Scientist: The target is a bacterial YhbY family RNA-binding protein, with the sequence MGLQGYQRKFLRGLAHELRPVIQIGESGVSAGVVRALDTALGDHELVKVRLREPKDKKARAQQLADVSRAELCGLVGHTVILYRRRPKSPKIKLPVR

The starting minibinder is DEIEEVRELFRELLIYADENPGISKAEFRRLFEEAQQRFRRIFRRRRGSKELERIFASFLEIFESFARELDR

Colleague: All structures and binding effects here are predictions from assessing modelled interfaces, not measurements.

Scientist: The first step is I15M. The binder's I15, in helix 1, rests against the target's R35.

Colleague: The modelled interface improves, so this becomes the reference, our best design so far. M15 keeps R35 and also meets the target's V34, probably because its longer, flexible side chain reaches more nonpolar surface.

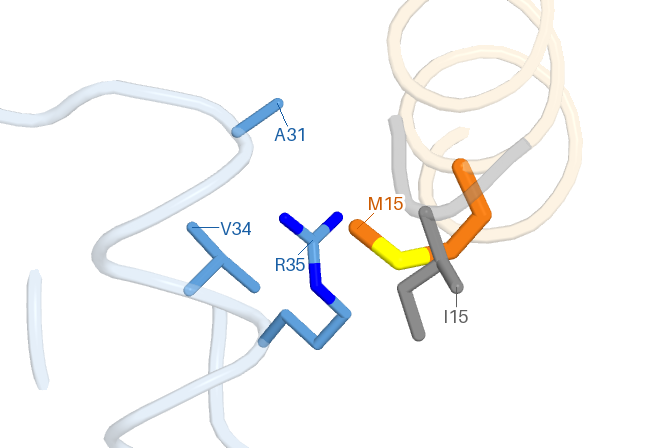
I15M near the target's A31, V34 and R35, with the old side chain gray, the new one orange and target residues blue. The close-ups each come from a single predicted structure, whose polar contacts are dashed; the description keeps to bonds found in a majority of the models.

Scientist: What about E8N+S58R? In helix 1, E8 forms a salt bridge with the target's R69. In helix 3, S58 lies against the target's Q63 and hydrogen-bonds to it and to D66.

Colleague: The pair is computed to be strongly unfavorable, with no reliable binding pose. Asparagine gives up the charge pairing and arginine may crowd a tight spot, but either could be responsible.

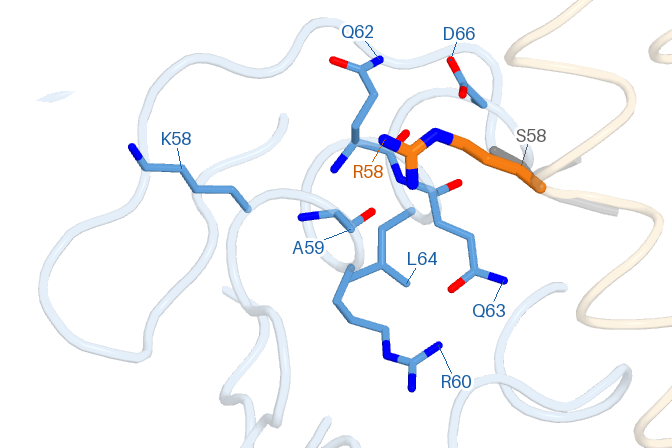
S58R overlaid on the earlier pose, near the target's R60, Q62, Q63 and D66.

Scientist: Next is F59I. This helix 3 ring presses on the target's V67.

Colleague: The modelled interface deteriorates sharply, and the binder's placement becomes uncertain. Isoleucine is also hydrophobic, but its shorter, branched shape probably cannot cover V67 as the ring does.

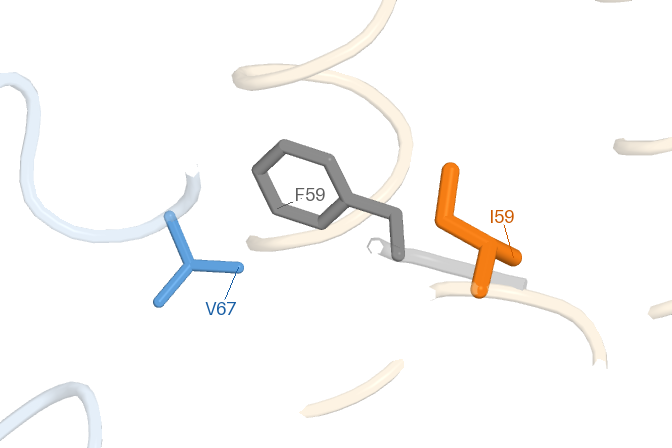
F59I beside the target's V67.

Scientist: And I62E? Further along helix 3, I62 contacts the target's loop residues V29 and S30.

Colleague: That is computed to be very unfavorable, leaving no dependable pose. Putting a charge against valine likely costs both hydrophobic contact and the glutamate's hydration.

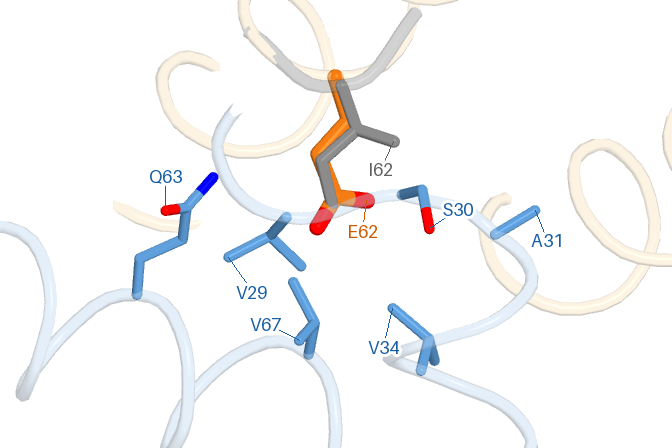
I62E superimposed on the earlier pose, near the target's V29, S30 and V67.

Scientist: In helix 3, R54 lies along the target's Q62 and forms a salt bridge with its D66. What does R54A do?

Colleague: It brings a large deterioration in the modelled interface, with no trustworthy pose. Alanine has neither the reach nor the charge for those interactions, which suggests they help anchor the helix.

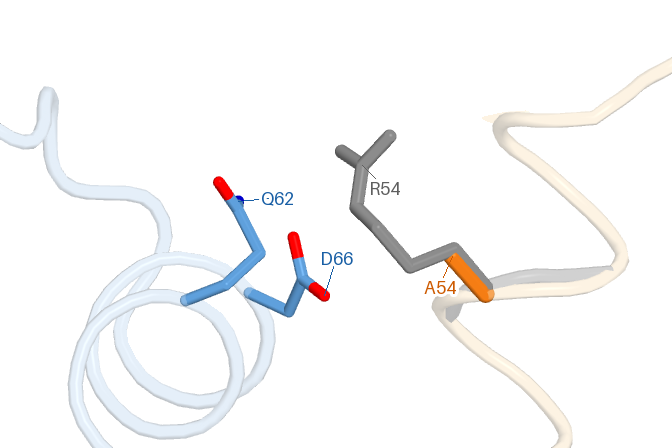
R54A placed on the earlier pose, with the target's Q62 and D66.

Scientist: Then R44A, in helix 2, where the arginine has no lasting contact with the target.

Colleague: The swap is computed to be unfavorable. Alanine makes no steady contact either, so the contacts offer no explanation.

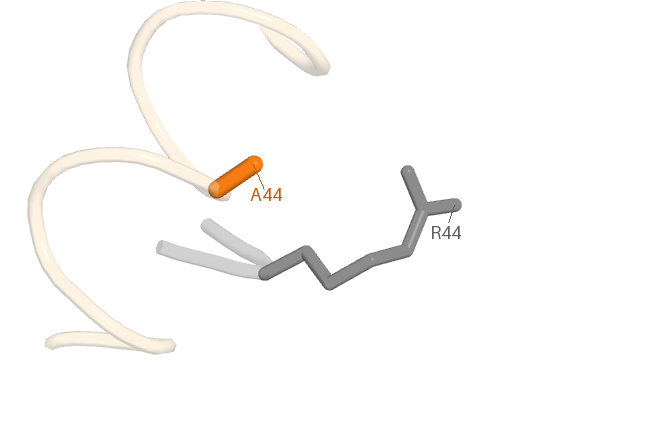
R44A, with no target residue near enough to show.

Scientist: How about D18K+S58A? D18, in helix 1, touches the target's A31 and forms a salt bridge with its R35. S58 has its hydrogen bonds to the target's Q63 and D66.

Colleague: Together they make the modelled interface deteriorate badly, and no convincing pose emerges. Lysine could repel R35, while alanine removes a hydroxyl. This step alone cannot separate the two.

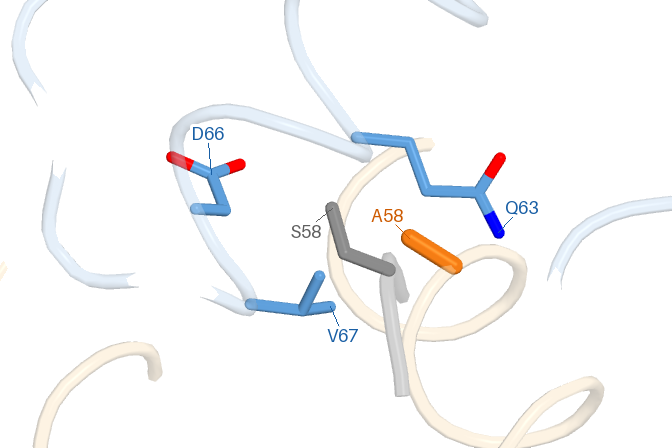
S58A near the target's Q63, D66 and V67.

Scientist: Now L14M. L14, in helix 1, nestles against the target's A31 and V34.

Colleague: Strongly unfavorable, as computed, and the pose is no longer well defined. Leucine's compact branching may fit this patch in a way that slender, flexible methionine cannot.

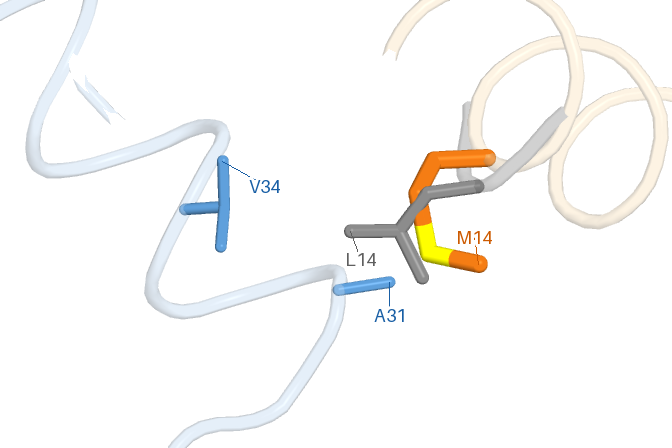
L14M overlaid on the earlier pose, beside the target's A31 and V34.

Scientist: What about S58A alone, at the serine that bonds to the target's Q63 and D66?

Colleague: The modelled interface is about as good as before, and the reference stays. A58 still touches Q63 and keeps the backbone hydrogen bond to it, losing only the bond to D66. The hydroxyl seems dispensable, which points to D18K as the likely problem in the earlier pair.

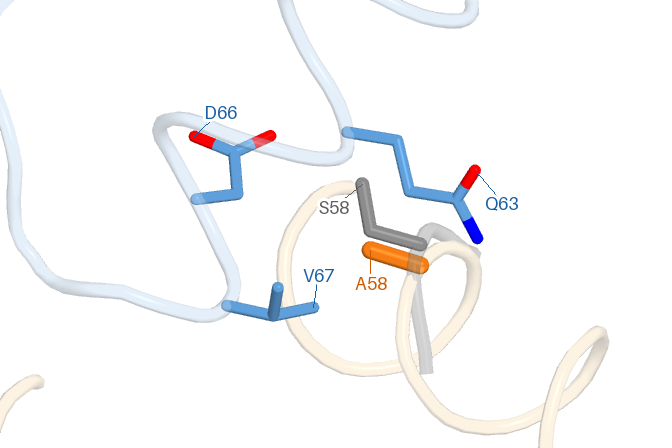
S58A with the target's Q63, D66 and V67.

Scientist: Next, M15K+E61I. M15 rests on the target's V34 and R35. E61, in helix 3, forms a salt bridge with the target's R60 and a hydrogen bond with its Q63.

Colleague: This combination is computed to be highly unfavorable and yields no reliable pose. Lysine brings positive charge near R35, and isoleucine cannot make glutamate's polar interactions. Either or both could matter.

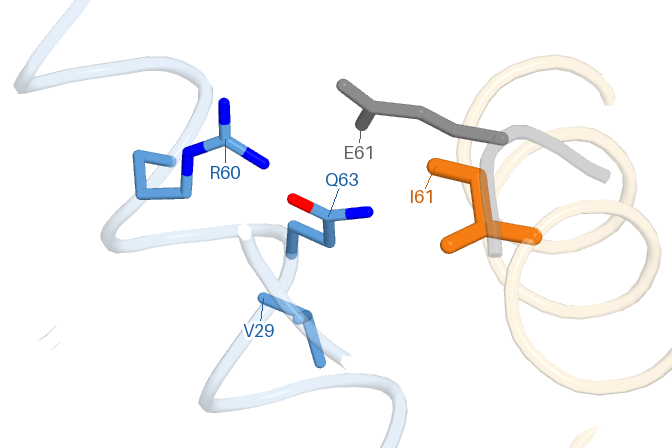
E61I near the target's V29, R60 and Q63.

Scientist: And M15W+E19D? M15 again starts on the target's V34 and R35, while E19, also in helix 1, has no persistent target contact.

Colleague: Here the modelled interface improves, and the reference takes both swaps. W15 covers V34, R35 and now the target's D38, and has a backbone hydrogen bond with R35. D19 gains a salt bridge to R35. Broader packing and charge pairing could each contribute.

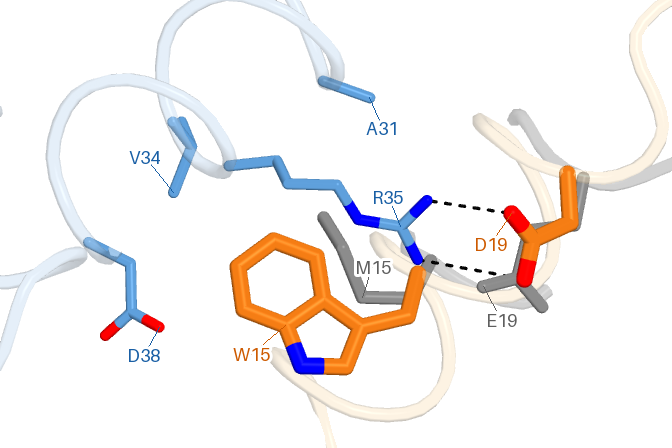
M15W+E19D beside the target's A31, V34, R35 and D38.

Scientist: Take D18L+E61V. D18 touches the target's A31 and pairs with its R35, and E61 bonds to its R60 and Q63.

Colleague: The modelled interface deteriorates greatly. The binder shifts, with L18 against R35 and V61 only grazing the target's V29. The binder's R7 trades its grip on the target's D66 backbone and R69 for a salt bridge with D66, and R11 loses its bridge to the target's D38. L14 and W15 pick up the target's V67 and R69, respectively, but this apparently cannot make up for the lost polar interactions. Neither swap can be singled out.

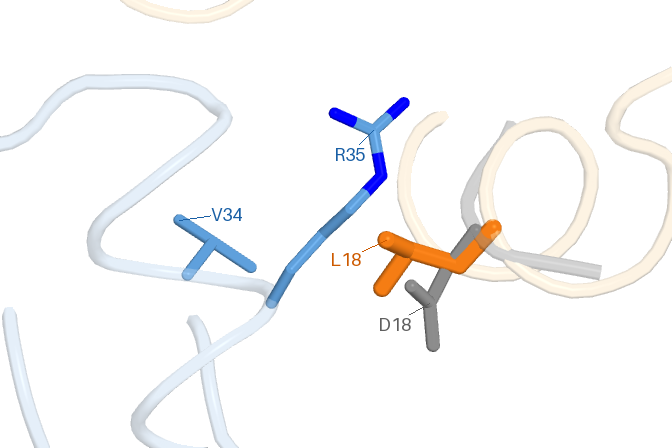
D18L near the target's V34 and R35, with the old binder superimposed on the new pose.

Scientist: What of R54K+E61F? R54 contacts the target's Q62 and pairs with its D66, while E61 holds its R60 and Q63.

Colleague: They are computed to be very unfavorable, with the binder's position left uncertain. Lysine keeps the charge but lacks arginine's broad hydrogen-bonding tip, and phenylalanine cannot form a salt bridge. Their separate effects are unknown.

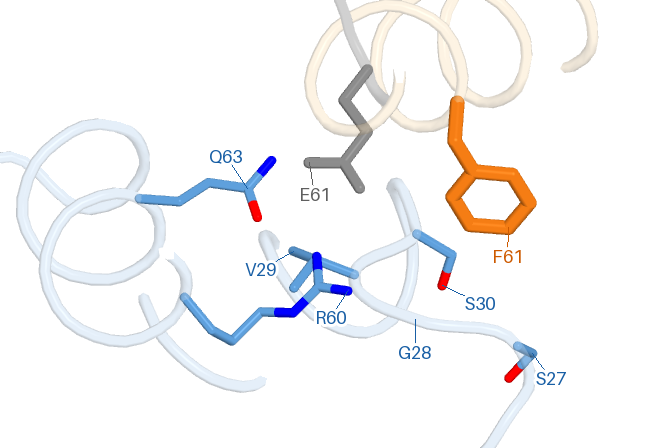
E61F near the target's V29, S30, R60 and Q63.

Scientist: Then W15L+S49P. W15 spans the target's V34, R35 and D38, and S49 sits in a binder loop without steady target contact.

Colleague: A steep deterioration of the modelled interface follows. L15 retains only R35, P49 makes no stable contact, and the binder's R11 loses a hydrogen bond to the target's V67 backbone. Reduced packing may be responsible, though proline could also strain the loop.

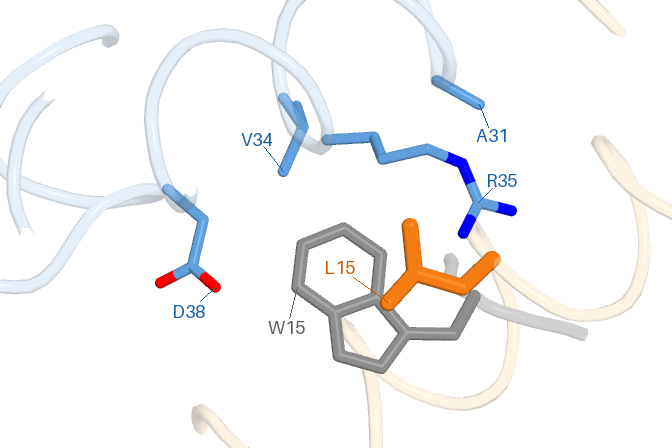
W15L with the target's A31, V34, R35 and D38.

Scientist: Now R11F. In helix 1, R11 forms a salt bridge with the target's D38 and bonds to its V67 backbone, but sits near its positively charged R84.

Colleague: The swap is computed to be strongly unfavorable. F11 settles against the target's V34, V67 and R69 but makes neither polar interaction. Those seem worth more than added packing and relief from the nearby like charge.

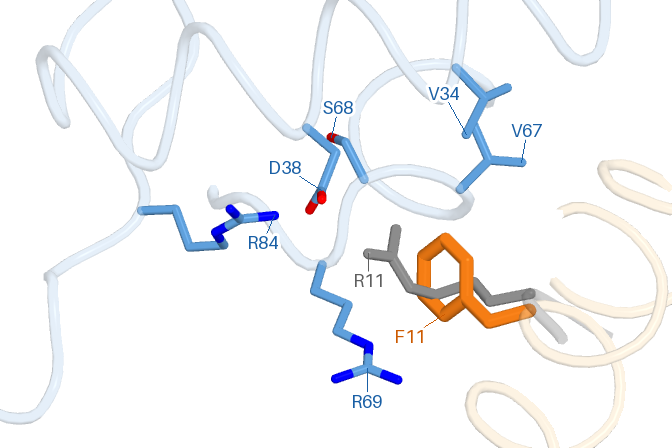
R11F among the target's V34, D38, V67, R69 and R84.

Scientist: What about K25L? This helix 2 lysine has no regular contact with the target.

Colleague: It is computed to be favorable and joins the reference. L25 has no steady target contact either, though the binder's S58 now also packs against the target's D66. An indirect effect on the helices is possible, but the contacts do not establish a cause.

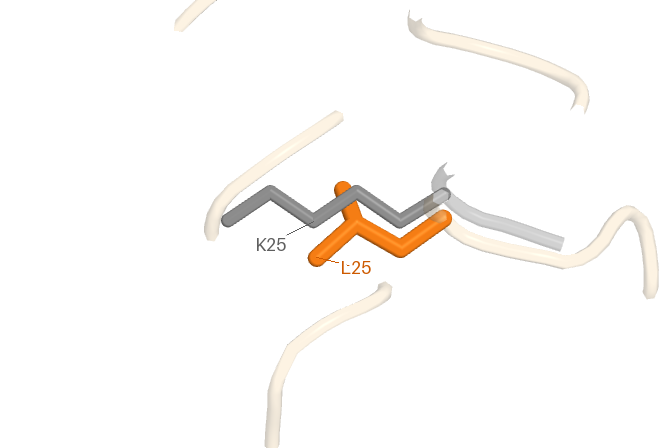
K25L, with no target residue close enough to draw.

Scientist: And W15M, replacing the ring that lies across the target's V34, R35 and D38?

Colleague: The modelled interface deteriorates. M15 holds V34 and R35 but loses D38. Since D19 stays in place, this isolates a benefit of tryptophan, probably its wider coverage of the target helix.

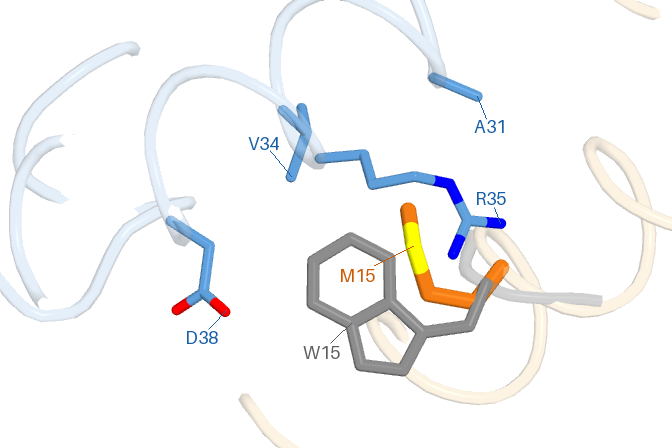
W15M near the target's A31, V34, R35 and D38.

Scientist: Next is I62F, at the isoleucine touching the target's V29 and S30.

Colleague: That is computed to be highly unfavorable, with no credible pose. The ring may be too bulky. As glutamate also fares poorly here, the site seems to need both nonpolar character and a suitable shape.

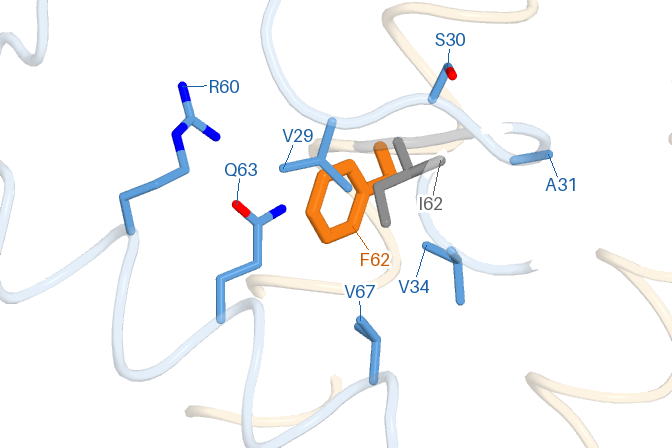
I62F overlaid on the earlier pose, near the target's V29, S30, Q63 and V67.

Scientist: How about E51R? E51 is in helix 3, with no sustained target contact.

Colleague: The computed outcome is essentially unchanged, so the reference keeps glutamate. R51 finds no steady partner on the target either, which may be why reversing the charge matters so little.

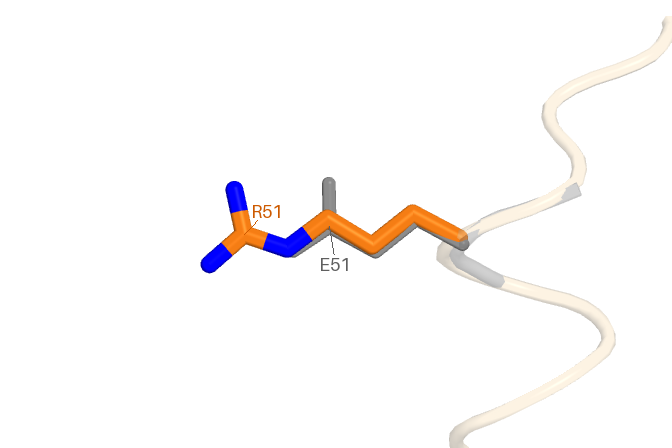
E51R, with no target residue within drawing range.

Scientist: Which design is best overall?

Colleague: The one carrying I15W+E19D+K25L. Its modelled interface is confidently placed and greatly improved over the start. Its sequence is DEIEEVRELFRELLWYADDNPGISLAEFRRLFEEAQQRFRRIFRRRRGSKELERIFASFLEIFESFARELDR

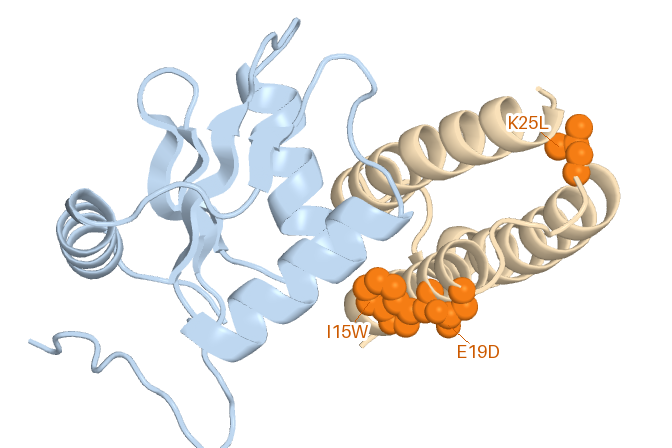
The final complex, with the target pale blue, the binder pale orange and side chains that differ from the start as orange spheres.

Scientist: So what does this target want from a binder?

Colleague: The predictions favor closely fitted nonpolar side chains on helices 1 and 3: L14 against the target's A31 and V34, a broad W15 across its V34, R35 and D38, aromatic F59 on its V67, and I62 at its V29 and S30.

Around these, they favor complementary charges: the binder's R11 for the target's D38, R54 for its D66, D18 and D19 for its R35, and E61 for its R60. The evidence for the acidic residues is less direct, since they change only in paired swaps. Binder position 58 accepts small serine or alanine. Away from the interface, L25 and R44 are preferred for unclear reasons.

They argue against removing salt bridges, placing positive charge by the target's R35, putting glutamate or a bulky ring at binder position 62, and treating hydrophobic side chains as interchangeable.